# Fitting a Minibinder to a Streptomyces Carrier Domain

A methionine stood out on one helix of the target, a carrier domain-containing protein from Streptomyces. Beside it lay a serine, with a nonpolar patch and several acidic residues farther along. An 89-residue minibinder was modelled against this surface, and each swap was made on the working design, the best one so far. Nothing was measured: structures and outcomes alike were computed.

Target sequence: MHSDRSGHVGPWEQRFEDLVLGVLPQHSRHAPLDPALDLKTAGLDSMATVELLVRLEEAYGVDFPDATLSGETFATPAALWRVLAAQRADDAVTSEGEPTCAS

Starting binder: NNNGGLSKKEVITIMEVYADLLEKDYKKGDLKAMRKRIDELLDIVEKYGMPDNLRRFLEWFKRAVERKDIKMVGKKVKAFKYYLKLERQ

A model of the two together, with the target as the first chain:
Amino acid sequence: MHSDRSGHVGPWEQRFEDLVLGVLPQHSRHAPLDPALDLKTAGLDSMATVELLVRLEEAYGVDFPDATLSGETFATPAALWRVLAAQRADDAVTSEGEPTCAS
Amino acid sequence: NNNGGLSKKEVITIMEVYADLLEKDYKKGDLKAMRKRIDELLDIVEKYGMPDNLRRFLEWFKRAVERKDIKMVGKKVKAFKYYLKLERQ
Repeated sequence: MHSDRSGHVGPWEQRFEDLVLGVLPQHSRHAPLDPALDLKTAGLDSMATVELLVRLEEAYGVDFPDATLSGETFATPAALWRVLAAQRADDAVTSEGEPTCAS
Repeated sequence: NNNGGLSKKEVITIMEVYADLLEKDYKKGDLKAMRKRIDELLDIVEKYGMPDNLRRFLEWFKRAVERKDIKMVGKKVKAFKYYLKLERQ
């Protein structure tokens, strides 16, 4: 039995859903994670936002550039996943997008 | 209120200076300087009674620097700057 999409609603895998729900207070942990859930209203405060960021970067092996860390990035799971998915593709292609030496 | 003569706003401003220094150190690959900055930040957190979850974040940050995990260190710099931006709101 193969689990290629699981029971969640968004375009993500179960790992993403678990990480997002894991930083929310228990009363907001409603599976399946709604792609349009207002994360701030659900309890994603400043430190929970930072914790989620670091956990996602660690779990997915990605790096979120400063330009991607706007107030909109953490507004909803869909917005966050879109930014994460883009960074996965970018980091998989290159570790450094721009040269740091004149050569 | 009274936390050694500095307001919460002033403490955040000091931390923003450290965040800028950490970013510069990171771009230069100067992990020794970064470790020193984080130790000083940890002292500030204790002196001014900042939240325990910020203390834990800085401890994790320091661990990443000690392990020379360059990518994680960069992630922590960005995360710290973002935290300070959120706190200033």

## Design 1: N53W

N53, on the binder's third helix, rested against that methionine, the target's M47. In the prediction, tryptophan here seemed to hurt binding badly. No reliable pose emerged, so it is only a guess that the large ring crowded M47. The starting binder remained the working design.

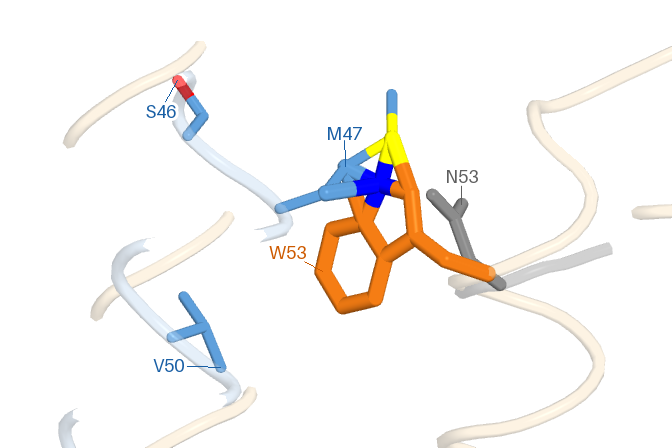
N53W, with the old side chain in gray, the new one in orange and target residues S46, M47 and V50 in blue. In every panel, a dashed line is a polar contact in that particular model; only those that persist from model to model count as bonds in the text.

## Design 2: Y82L

On the binder's fourth helix, Y82 touched target L69 and F74 and hydrogen-bonded to the backbone of S70. With leucine, the predicted grip tightened greatly, and the swap was kept. L82 settled against target V50, L53 and L69, while binder K75 and K78 gained salt bridges to target E57. This greasy patch may prefer pure hydrocarbon to tyrosine's polar tip.

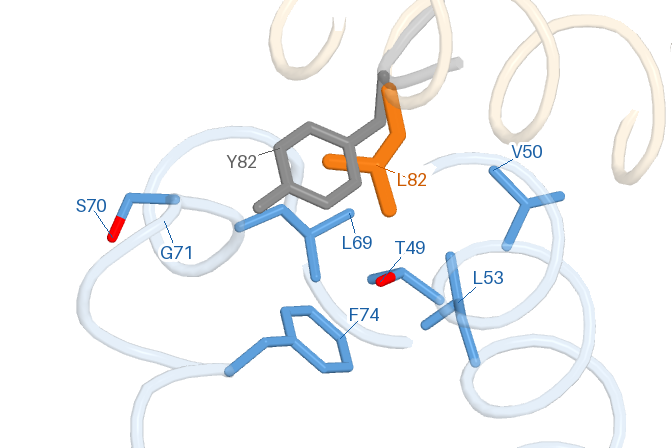
Y82L among target V50, L53, L69, S70 and F74.

## Design 3: L86N

One turn along, binder L86 leaned on target S46 and T49. Changing it to asparagine sent predicted affinity sharply down, and leucine stayed. The binder could no longer be placed with confidence, perhaps because a polar amide is a poor substitute for leucine's nonpolar surface.

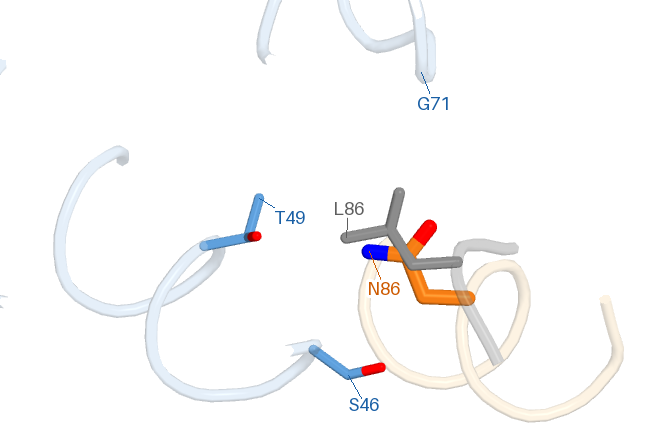
L86N beside target S46 and T49.

## Design 4: K75R

K75, earlier on the binder's fourth helix, formed a salt bridge with target E57. The computed binding verdict for arginine: improved, and carried forward. R75 paired with both E57 and D63 of the target, also lying against E57 and hydrogen-bonding to its backbone. Arginine's broad charged tip likely suits a spot with several oxygens to engage.

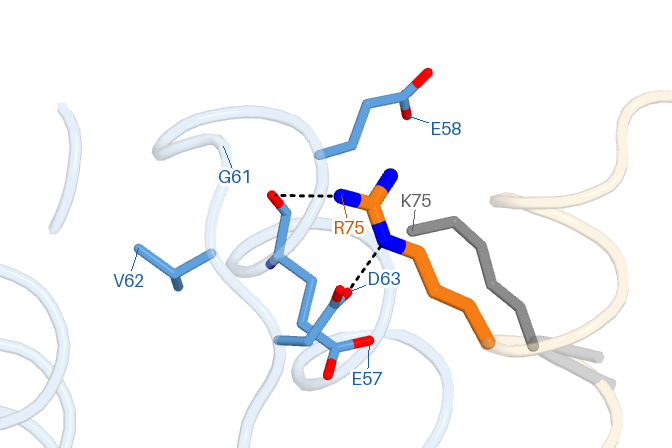
K75R near target E57, V62 and D63.

## Design 5: E87D

Near the binder's end, E87 lay against target S46 and hydrogen-bonded to it. Aspartate was predicted to leave the binder holding far less tightly, and was dropped. D87 only grazed S46, and binder R75 lost its backbone bond to target E57. Keeping the charge apparently could not make up for the lost hydrogen bonds.

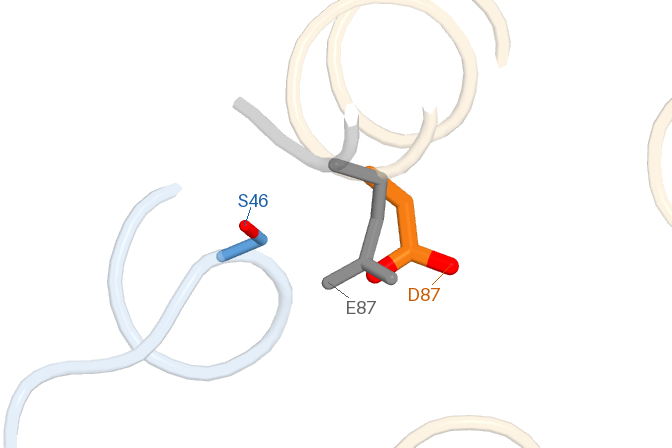
E87D beside target S46.

## Design 6: K71R, Y83L and E87K

These swaps all fell on the binder's fourth helix. K71 brushed target D63, Y83 covered target S46, M47 and V50, and E87 bonded to S46. Together they seemed to hurt modelled binding severely, and none was kept. With no dependable pose, the loss could not be traced to any one swap.

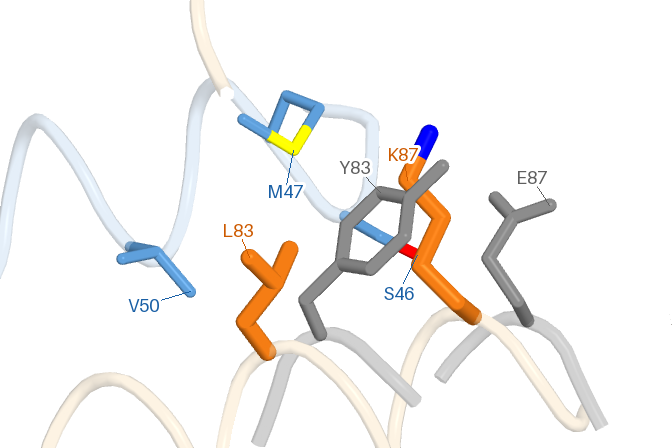
Y83L and E87K with target S46, M47 and V50.

## Design 7: A79L

Binder A79, midway along the fourth helix, only just reached target V50 and V54. The leucine variant's predicted grip loosened greatly, so alanine stayed. L79 did press against target V50 and L53, but binder M72 lost target V54, and R75 lost part of its hold on target E57. The extra bulk may have wedged the helices apart.

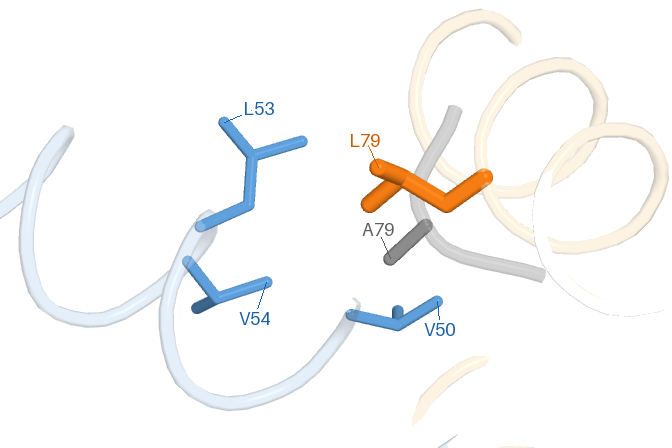
A79L facing target V50, L53 and V54.

## Design 8: R75N

Binder R75 bridged target E57 and D63. When it became asparagine, computed affinity fell steeply, and the swap was rejected. N75 made no lasting contact with the target, probably because it lacks both the reach and the positive charge to pair with those acids.

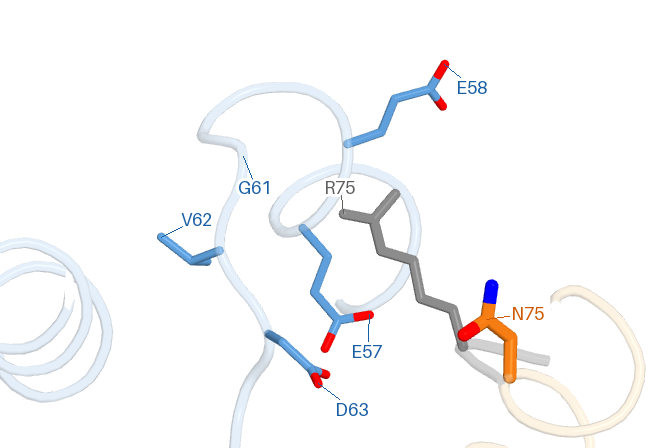
R75N near target E57, V62 and D63.

## Design 9: Y83H

Binder Y83 lay across target S46, M47 and V50. The predicted verdict on binding with histidine: much worsened, so tyrosine stayed. H83 still touched M47 and V50 and even hydrogen-bonded to S46, so the contacts do not readily explain the loss. A smaller, more polar ring may cover this surface less well.

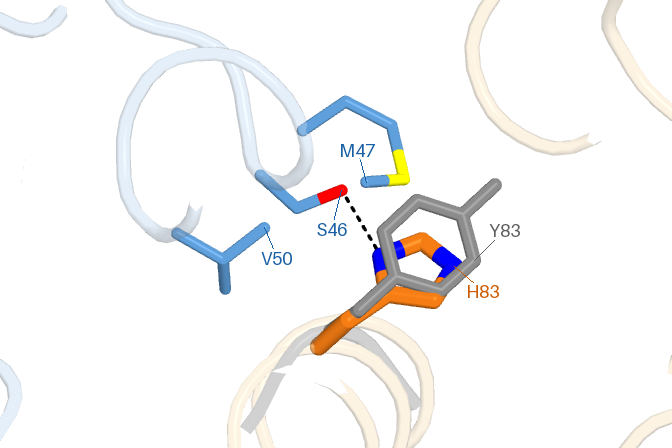
Y83H against target S46, M47 and V50.

## Design 10: L82F

In the working design, L82 now rested only on target V50. Phenylalanine was predicted to leave the binder holding more tightly, and was adopted. F82 reached target T49, V50, L69, S70 and F74, and binder K85 gained a hydrogen bond to the L69 backbone. The ring plausibly fills the patch better than leucine, without tyrosine's hydroxyl to accommodate.

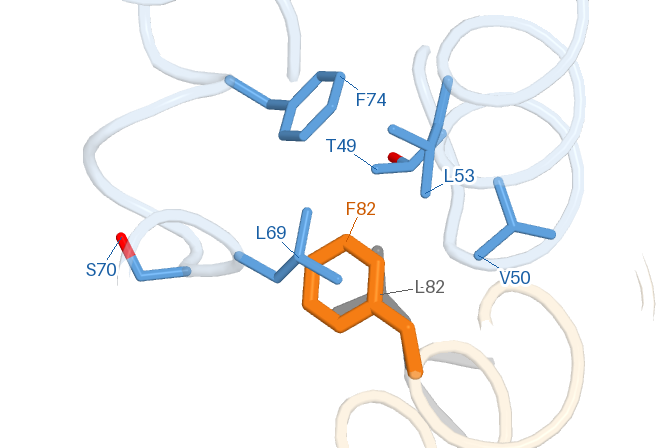
L82F among target T49, V50, L69, S70 and F74.

## Design 11: E87N

Binder E87 still touched and hydrogen-bonded to target S46. Asparagine seemed to matter little for predicted binding, and glutamate stayed. N87 kept the hydrogen bond, which the similarly sized aspartate had lost in an earlier background. That suggests the bond counts for more here than length or charge.

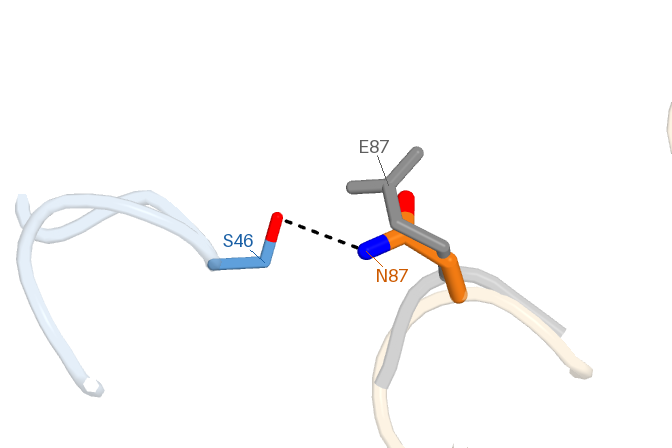
E87N beside target S46.

## Design 12: I12L, N53S and K76Y

I12, on the binder's first helix, had no stable target contact; N53 touched target M47; and K76, on the fourth helix, skimmed target V54. The combined variant's predicted grip tightened, and all three swaps joined the working design.

Contacts at those positions were essentially unchanged. Elsewhere, binder W60 met target E51, while binder M72 left target V54. A subtle resettling may have helped, but no single swap can take the credit.

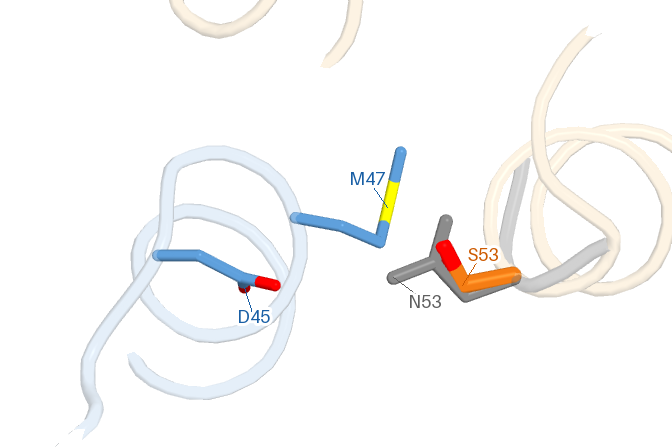
N53S near target D45 and M47.

## Design 13: R75K, F82L and Y83M

Binder R75 held target E57, V62 and D63, F82 filled the nonpolar patch, and Y83 covered target S46, M47 and V50. With all three replaced, expected affinity fell a long way, and the set was discarded.

The binder shifted position. Its K75 still paired with the acids, but L82 kept only target V50 and L69, and M83 lost target S46. Giving up both rings may have weakened the packing, though the swaps' effects cannot be separated here.

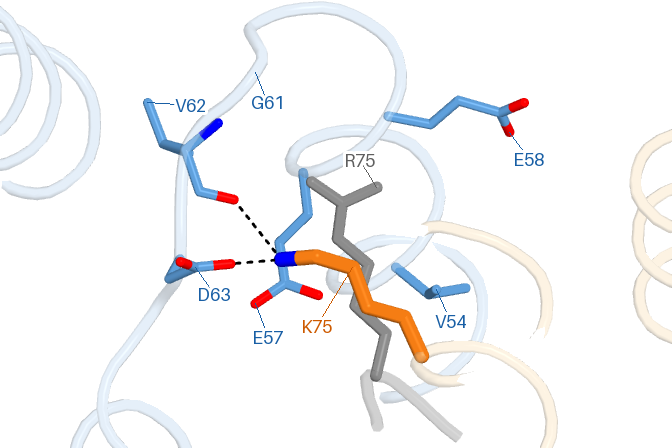
R75K with target V54, E57, V62 and D63.

## Design 14: Y26L, S53V and F57E

Y26, on the binder's first helix, made no persistent target contact. On the third helix, S53 touched target M47, and F57 touched target M47 and V50. The modelled binding verdict: much worsened, with nothing carried forward.

Binder V53 and E57 both met M47, but position 57 lost target V50, as did binder F82. Placing a charge against nonpolar side chains is a plausible cause, though F57E was not tested alone.

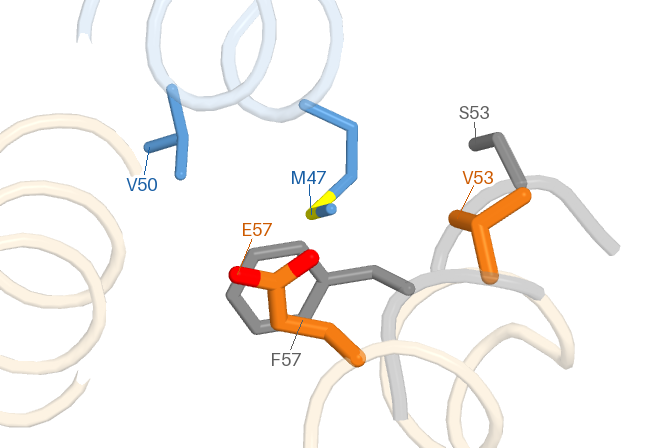
F57E and S53V beside target M47 and V50.

## Design 15: R75K

Binder R75 hydrogen-bonded to the backbones of target E57 and V62 and paired with D63. Lysine, this time on its own, was expected to leave the binder holding less tightly, so arginine stayed. K75 kept the V62 bond and paired with target E57, but lost D63 and the E57 backbone. As in design 4, arginine's shape appeared to offer something beyond charge.

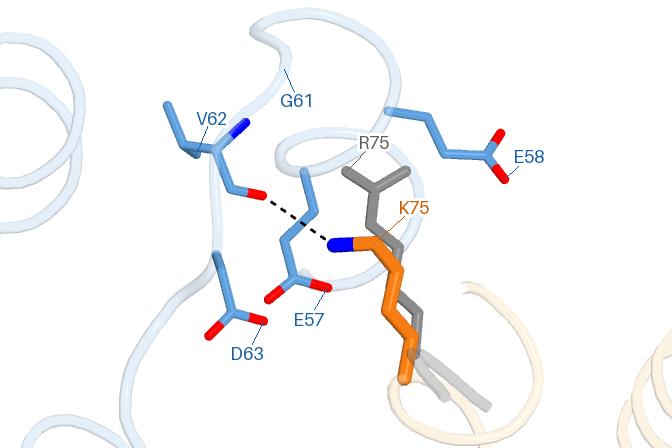
R75K near target E57, V62 and D63.

## Design 16: Y26F, K85M and L86M

Binder Y26 had no regular target partner, K85 hydrogen-bonded to the backbone of target L69, and L86 touched target S46 and T49. These swaps together seemed to make little difference to predicted binding and were not kept. M86 preserved leucine's contacts, while F26 and M85 made no lasting ones. The L69 bond may be dispensable, unless another swap offset its loss.

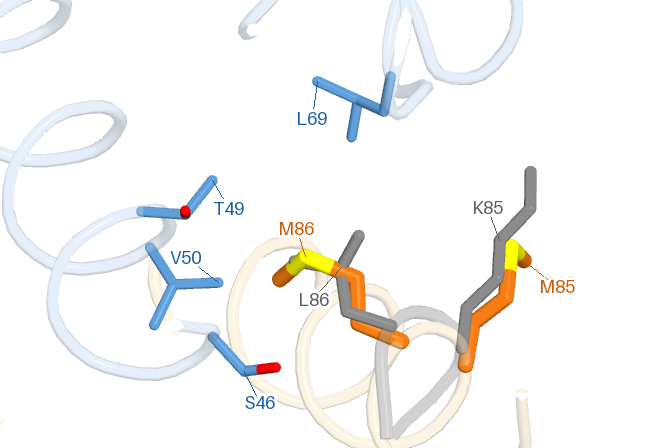
L86M and K85M with target S46, T49 and L69.

## Design 17: K85R

Binder K85, with its bond to the backbone of target L69, was now swapped alone. The arginine variant's predicted grip neither tightened nor loosened appreciably, and lysine stayed. R85 made the same bond, suggesting that arginine had no further partners to exploit here.

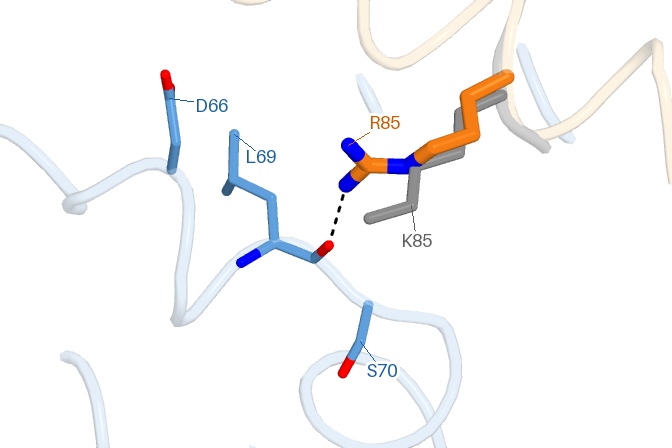
K85R near target D66, L69 and S70.

## What this target wants

The best binder was design 12, which differed from the start by I12L, N53S, K75R, K76Y and Y82F. It was predicted to bind far better than the starting sequence, with a confidently modelled interface.

Final binder: NNNGGLSKKEVLTIMEVYADLLEKDYKKGDLKAMRKRIDELLDIVEKYGMPDSLRRFLEWFKRAVERKDIKMVGRYVKAFKFYLKLERQ

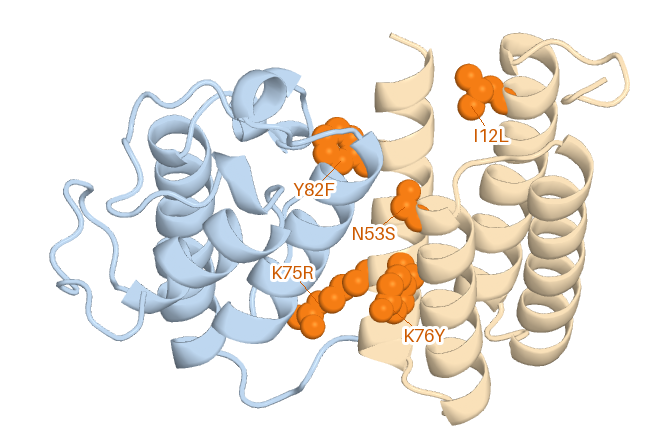
The final complex, with the target in pale blue, the binder in pale orange and side chains that differ from the start as orange spheres.

The predictions favor an interface carried by the binder's fourth helix. Position 82 did best with phenylalanine, a large nonpolar ring for the patch around target V50, L69 and F74. Position 75 did best with arginine, which engaged acidic side chains and backbone alike around target E57 and D63.

Near target S46, they favor tyrosine at binder position 83, a nonpolar chain such as leucine at 86, and a hydrogen-bond partner at 87, either glutamate or asparagine. Position 85 accepted lysine or arginine. On the third helix, binder S53, L54 and F57 gathered around target M47, though their individual worth is less certain.

The predictions argue against bulky additions at binder positions 53 and 79, asparagine at 75 or 86, histidine at 83, aspartate at 87 and, more tentatively, an acid at 57.